Ranking variants of a minibinder against a pentapeptide repeat protein

The target is a pentapeptide repeat-containing protein from Micromonosporaceae.

Target sequence: MTYATGDLVELASLPYAKYLQPFTAELEIGEDYSEAHVDGAEFDGVQAGGIRFSESALTSVTFTGGNFDRVRLDDVYVSRCRWIGGSWGETSFLNVSVLDSVLAGVQSYGAQWRRVVLKDCKIDSLNLRGARLQDVEFRDCDLTEVDFSDATLVGVTFPGTAIRRARFAKATVKKLDFRTARELDVALGWESLRGAVIGGDQLAEAAPALAQTLGLVVR

Starting binder sequence: MTTDERIDALIAEIRALPGGSDPWSAEVFEGLKVAVEAYKREGTMPARWREFLADMLERLLERLRA

A model of the two together, with the target as the first chain:
């Protein structure tokens, strides 16, 4: 599924859309859910570690707190969802689209994402320490205080995305190109971004942070 | 000061800010508070992860100071 035109990707256009069944049950630890459409649910303080959704859709769902460690999402469509806190550590996302969603203060250390697109999302204080992101696109997002420290980033892009006060301490990066980002503000870890590509305007804006990273005194 | 004491102090400082927080910052603060409550209940988060929570709270505080 190409996401280049994904601002028009609709739930009905998914290959599995006609098999989706409304899901109104409670989430139970370790369970597998397939072809489930979770719509409008509010999960407050839920303990649902180790669950799996496959070929499923989450629309207008709110997660407040809770424990979703080791959750697996395989071929999942997410739209208009909100995360307020919560533990999503060591999760596995494969072929996931996250559209028009909000993440605030979410702990997701050790996450493994592959072929994930986030579009039109507002994300603040997301902990992705030690995560592995492969072929991940943040498109037209606002990212504030996202922590990629100790993470491995391979083929991660930020088209149209504002990156504010991001942290990359001890990150390992390959095929990381920031040139399409709308804003680029790295608060920590420039020294770990060896090989990343930036544009001239980005260099000019980053100059004070780069000088500080090198320990230069500017008066 | 321990990391836990630093976290508690940061939460108290954010709560004490004059004028309160805008709705978005309040949601971010709630998310970080929930993470703190979870590790205190479980007692299992490694010390370095607690340091990162403290750092996130400190940065939120810096953002909120006018």
């Amino acid at each position: 599924m190409t996401y280049a035109t994904g601002d028009l990707v609709e739930l009905a256009s998914l290959p599995y859309a006609k098999y989706l069944q409304p899901f109104t049950a409670e989430l139970e630890i370790g369970e597998d859910y397939s072809e489930a459409h979770v719509d409008g649910a509010e999960f407050d303080g839920v303990q649902a570690g180790g669950i799996r959704f496959s070929e499923s859709a989450l629309t207008s769902v709110t997660f407040t707190g809770g424990n979703f460690d080791r959750v697996r999402l395989d071929d999942v469509y997410v739209s208009r969802c909100r995360w307020i806190g919560g533990s999503w550590g060591e999760t596995s996302f494969l072929n996931v689209s996250v559209l028009d969603s909000v993440l605030a203060g979410v702990q997701s250390y050790g996450a493994q994402w592959r072929r994930v697109v986030l579009k039109d999302c507002k994300i603040d204080s997301l902990n992705l320490r030690g995560a592995r992101l492969q072929d991940v696109e943040f498109r037209d997002c606002d990212l504030t205080e996202v922590d990629f420290s100790d993470a491995t980033l391979v083929g991660v892009t930020f088209p149209g995305t504002a990156i504010r006060r991001a942290r990359f301490a001890k990150a390992t990066v390959k095929k990381l190109d920031f040139r399409t980002a709308r804003e680029l503000d790295v608060a920590l870890g420039w020294e770990s971004l060896r090989g990343a590509v930036i544009g001239g305007d980005q260099l000019a804006e980053a100059a004070p942070a780069l000088a500080q990273t090198l320990g230069l005194v500017v008066r | 000061m321990t990391t836990d004491e630093r976290i508690d102090a940061l939460i108290a400082e954010i709560r004490a800010l004059p004028g309160g927080s805008d709705p978005w910052s309040a949601e971010v603060f709630e998310g970080l508070k929930v993470a703190v409550e979870a590790y205190k209940r479980e007692g299992t988060m490694p010390a370095r992860w607690r340091e990162f929570l403290a750092d996130m709270l400190e940065r939120l505080l810096e953002r909120l100071r006018a």

All structures and changes in binding described here are computed predictions, not measurements.

The pair of mutations M56I and R59E is likely a large setback. In helix 3 of the binder, M56 lies against target residues S125, L126 and N127, while R59 reaches the target's E145 and R167. The variant cannot be placed reliably on the target, so any explanation is an inference. Branched isoleucine may fit poorly where flexible methionine lay, and glutamate may be repelled by E145. The starting design is kept.

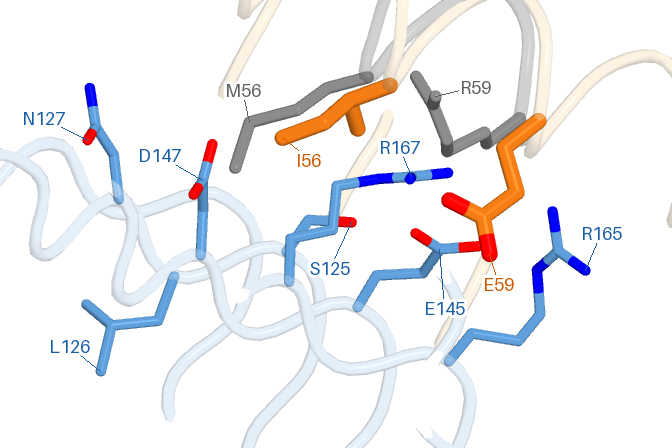
M56I and R59E are laid onto the earlier design's pose near target S125, L126, N127, E145 and R167, with old side chains gray, new ones orange and target residues blue. Here and below, any dashes link polar atoms that lie close in one sampled model; the text goes by what most predictions agree on, which may be fewer bonds.

Applying E27K and E30R to this binder yields a much looser predicted binder. Both glutamates sit in helix 2 and touch target I84, and E27 also forms a salt bridge with target R82. No convincing complex emerges for the variant. Reversing both charges plausibly turns attraction to R82 into repulsion, and neither mutation is retained.

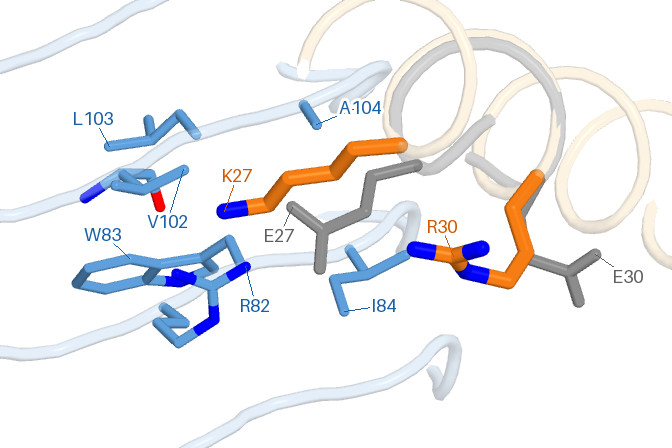
E27K and E30R are laid onto the earlier design's pose beside target R82 and I84.

With W24Y and L32Y, both in helix 2, the binder is expected to bind far less tightly. W24 covers target V102, A104, K122 and D124 and hydrogen bonds to D124, while L32 rests on target G105. The variant's binding position is uncertain. Tyrosine may be too small to replace the tryptophan, too bulky to replace the leucine, or both. The starting design remains the best so far.

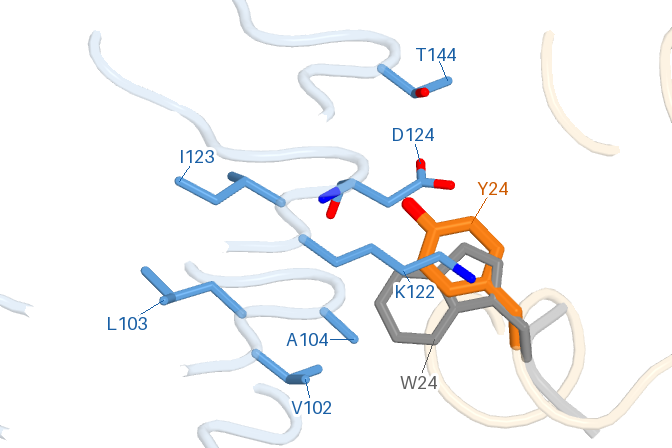
W24Y is laid onto the earlier design's pose near target V102, A104, K122 and D124.

If F52W goes ahead, the best design so far is predicted to be outperformed by a wide margin. In helix 3, phenylalanine meets only target R129. Tryptophan keeps that contact, spreads over target Q107, S125, L126 and N127, and hydrogen bonds to target D147. Its larger ring and polar NH group appear well suited to these largely polar loops. F52W is carried forward.

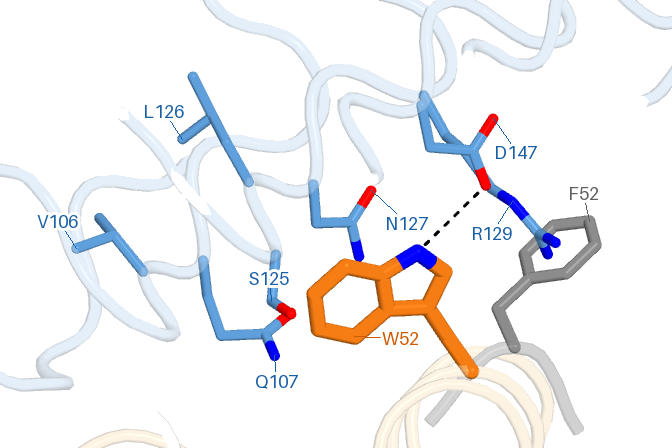
F52W is shown with target Q107, S125, L126, N127, R129 and D147.

With E27M and W49R, predicted binding improves. Methionine at binder position 27 gives up the salt bridge to target R82 but touches target A104 as well as I84. In helix 3, W49 lay against target Y109 and R129, whereas arginine keeps to Y109 and hydrogen bonds to it. Binder D55 also gains a salt bridge with target R167. Either mutation could be responsible, and both are carried forward.

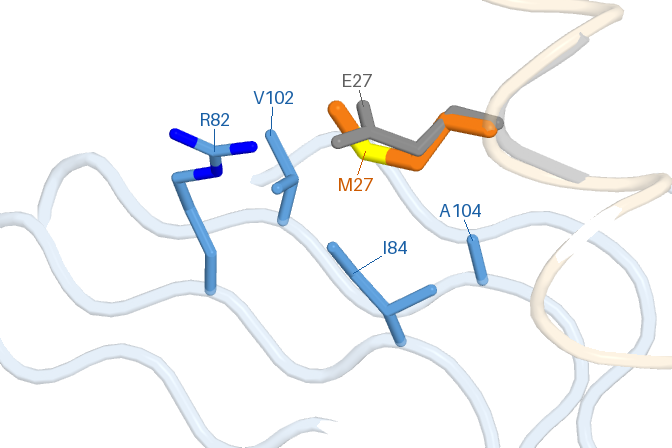
E27M is shown with target R82, I84 and A104.

The W24H and R63K variant is modelled as a weaker binder than the best design so far. Histidine hydrogen bonds to target D124 and still touches K122, but it loses the nonpolar target residues V102 and A104. In helix 3, lysine hardly reaches D124, with which R63 formed a salt bridge. Both replacements may be too small for their sites, and they are dropped.

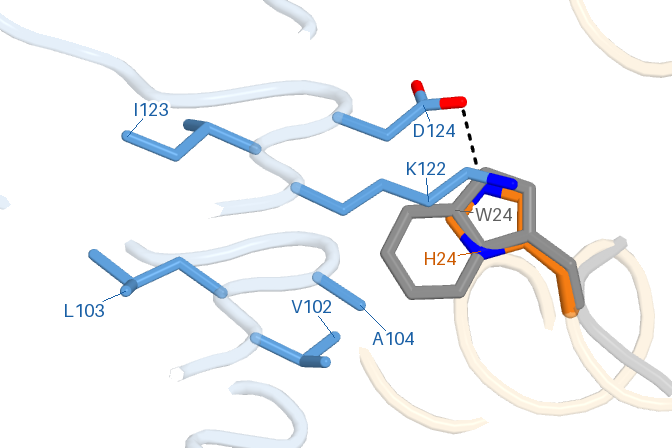
W24H is shown with target V102, A104, K122 and D124.

Combining R49M with W52R is likely a major setback. Methionine stays against target Y109 but loses the hydrogen bond. Arginine at binder position 52 trades the broad footprint of tryptophan for contact with target R129 alone, placing positive charges side by side. The bridge from binder D55 to target R167 also disappears. Lost packing and repulsion probably contribute, and the binder keeps R49 and W52.

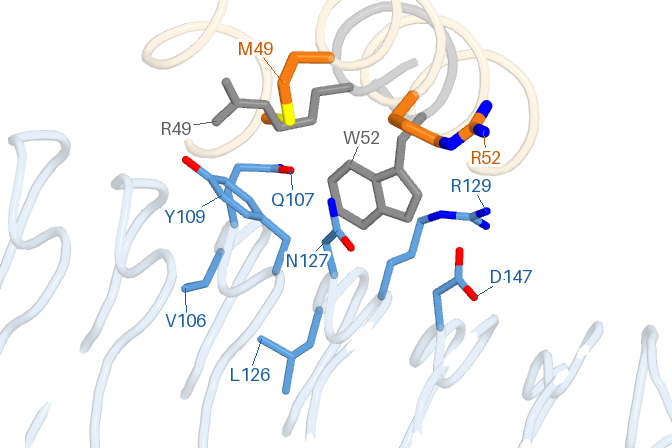
W52R and R49M are shown with target Y109, N127, R129 and D147.

A35N and R59S, applied together, yield a binder predicted to hold the target more tightly. In helix 2, A35 has no lasting contact, whereas asparagine hydrogen bonds to the backbone of target G86 and G105. R59 sat close to the like charges of target R165 and R167. Serine removes that charge and hydrogen bonds to target E145 and R165. Nearby, binder E62 gains a salt bridge with R165, and binder R63 meets target T144. New hydrogen bonds and reduced repulsion may both help, and the pair joins the best design so far.

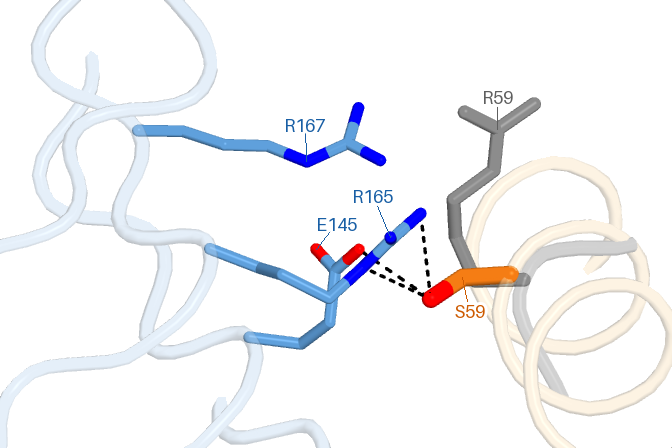
R59S is shown with target E145, R165 and R167.

With N35E, the binder is expected to bind about as tightly. Glutamate keeps the backbone hydrogen bond to target G86, lies against G85, and bonds to target Q107 in place of G105. Elsewhere, binder R49 and D55 gain polar contacts with target S87 and R129, respectively, while binder W52 loses its hydrogen bond to target D147. These exchanges seem to cancel, and N35 stays.

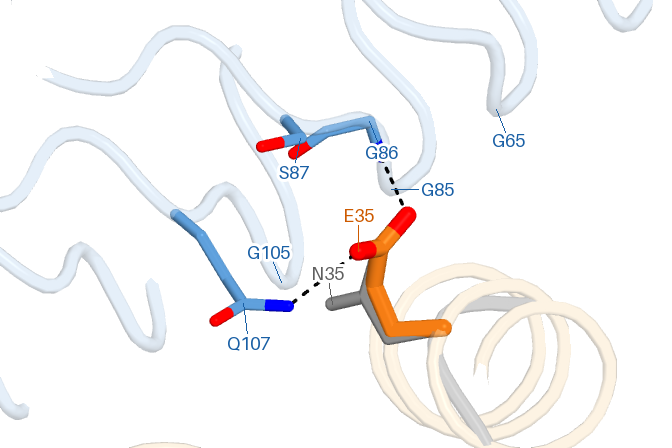
N35E is shown with target G85, G86, G105 and Q107.

If E42D and E62D are made, the variant is predicted roughly to match the best design so far. E42, in helix 2, only grazes target Q47, while E62, in helix 3, pairs with target R165. Neither of the shorter aspartates holds a contact with the target, which suggests that the E62 salt bridge contributes little. The mutations are not adopted.

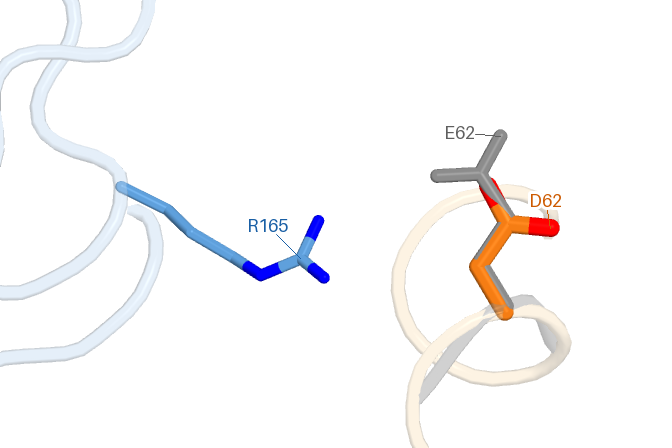
E62D is shown with target R165.

With V28S and R63Q, computed binding weakens sharply. V28, in helix 2, rests against target D124, and serine nearly loses that contact. Glutamine at binder position 63 hydrogen bonds to target R165 but gives up the salt bridge to D124 and the contact with target T144. Binder W24, L32 and R49 also lose their packing against target A104, G105 and Y109, respectively. The grip around D124 may therefore steady the wider interface. V28 and R63 are kept.

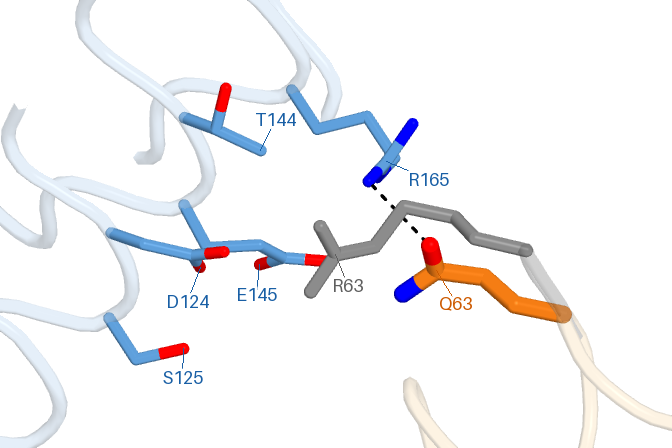
R63Q is shown with target D124, T144 and R165.

The E30P variant is predicted to be a much weaker binder than the best design so far. Proline scarcely meets target I84, where glutamate lay, and binder W24 loses contact with target V102, A104 and K122. New contacts elsewhere, such as binder V34 with target G85, do not compensate. Proline lacks the backbone NH needed for helical hydrogen bonding, so it probably distorts helix 2 and displaces W24. It is rejected.

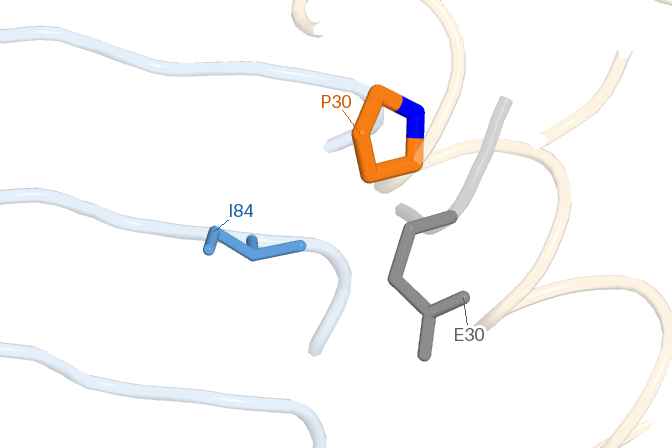
E30P is shown with target I84.

D55E is likely a wash. In helix 3, aspartate forms a salt bridge with target R167. The longer glutamate reaches target R129 as well, but it also approaches the negative charge of target D147. The added attraction and repulsion may offset each other, and D55 is retained.

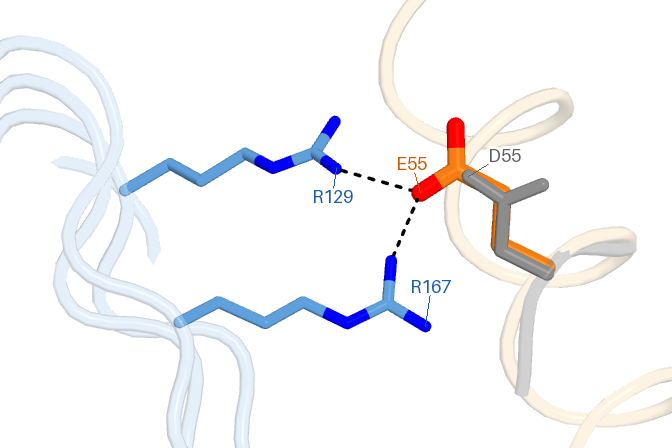
D55E is shown with target R129 and R167.

Introducing M27E and R49Q yields a binder predicted to be about equivalent to the best design so far. Glutamate restores the salt bridge to target R82 and keeps contact with I84, but leaves target A104. Glutamine stays against target Y109 and hydrogen bonds to target N127. Binder D55 gains a bridge to target R129, while binder W52 reaches target G105 but loses its hydrogen bond to D147. The trades appear balanced, so M27 and R49 stay.

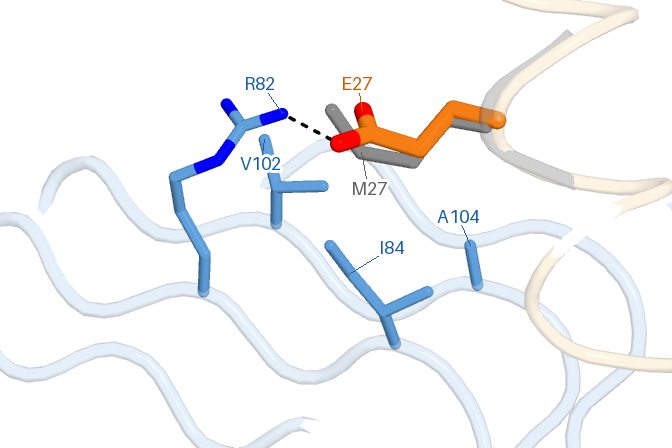
M27E is shown with target R82, I84 and A104.

With S21L and M27E, the binder is expected to bind about as tightly as before. Binder position 21 lies in a loop and makes no persistent contact as either serine or leucine. At position 27, glutamate again exchanges packing on target A104 for a salt bridge with target R82, suggesting that these interactions have similar value. Neither mutation is carried forward.

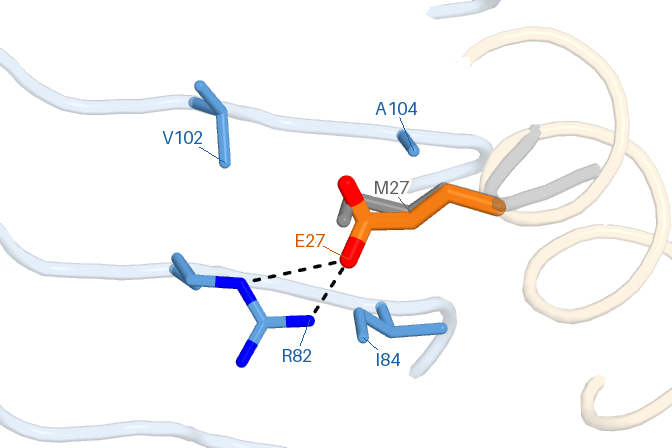
M27E is shown beside target R82, I84, V102 and A104.

If E30A and R49Q go ahead, the best design so far will be roughly matched in predicted binding. Alanine only brushes target I84, where E30 packed. Glutamine maintains contact with target Y109 and adds a backbone hydrogen bond with target Q107. Again, binder D55 gains target R129 as binder W52 loses its bond to target D147. Since alanine suits a helix, this result supports the inference that proline's harm came through the backbone more than through lost contact with I84. The design is left unchanged.

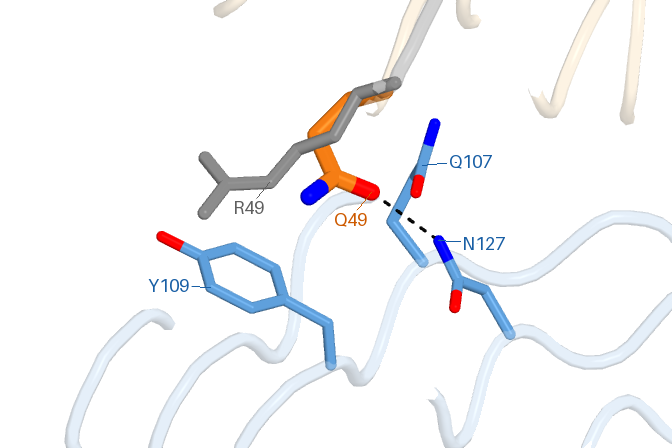
R49Q is shown with target Q107, Y109 and N127.

With L32I and E62Q, modelled binding holds steady. Leucine sits against target G105, whereas isoleucine only skims G105 and S125. Neutral glutamine loses the salt bridge to target R165. That bridge again looks dispensable, and binder position 32 seems to accept another aliphatic side chain of the same size. L32 and E62 remain.

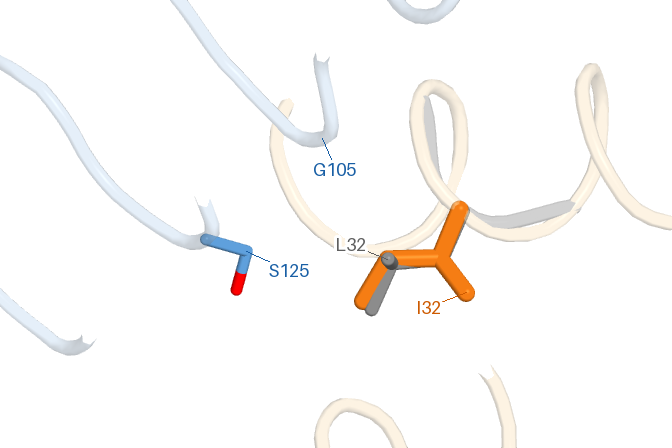
L32I is shown with target G105 and S125.

The M27E and R48H variant is essentially no different from the best design so far in predicted binding. Glutamate once more pairs with target R82 at the expense of contact with A104. Binder position 48, in helix 3, makes only glancing contact with target R129 as arginine or histidine, so it probably has little influence. Neither mutation is kept.

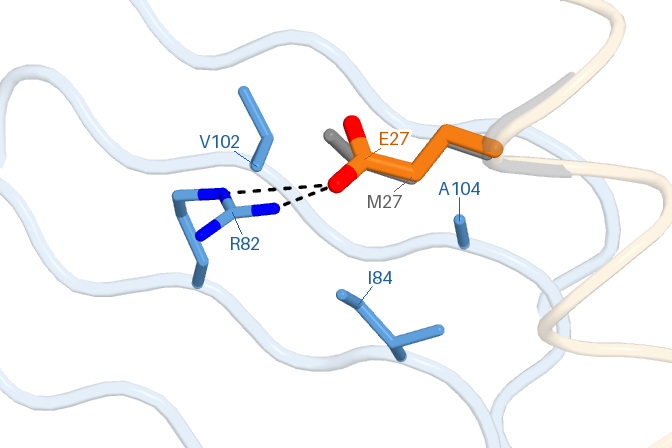
M27E is shown near target R82, I84 and A104.

The best design overall carries E27M, A35N, W49R, F52W and R59S. Its interface is modelled with confidence, and it is predicted to bind far better than the starting design.

Final binder sequence: MTTDERIDALIAEIRALPGGSDPWSAMVFEGLKVNVEAYKREGTMPARRREWLADMLESLLERLRA

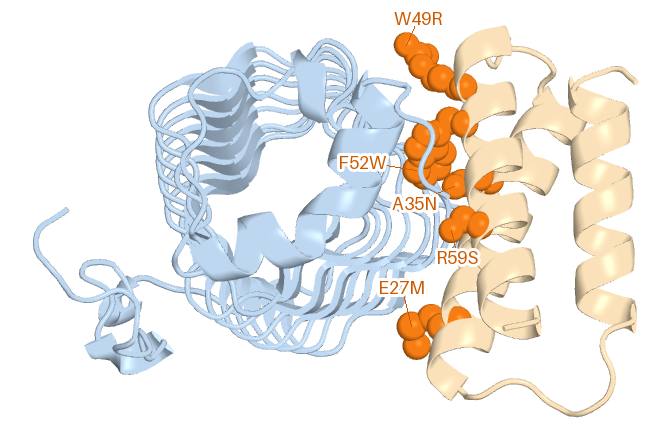
The whole final complex is shown with the target pale blue, the binder pale orange and the side chains that differ from the start as orange spheres.

Against this target, the predictions favor a binder with a tryptophan on each contacting helix. W52, the only large gain traced to a single mutation, spans the target loops from S125 to R129 and reaches D147. W24 covers the target strands around V102, A104 and K122. Evidence from paired mutations also favors keeping V28 and R63 against target D124, a flexible M56 near target S125, and an aliphatic residue at position 32. It likewise supports a hydrogen-bonding side chain at position 35, facing the backbone of target G86, and a small, neutral, polar one at position 59, between target E145 and R165.

The predictions leave more freedom elsewhere on the binder, accepting methionine or glutamate at 27, arginine or glutamine at 49, either acidic residue at 55, and the substitutions tried at 21, 42, 48 and 62. They disfavor proline at position 30 within helix 2, as well as variants that shrink either tryptophan, loosen the hold on target D124, or bring like charges up to target R82, R129 or E145.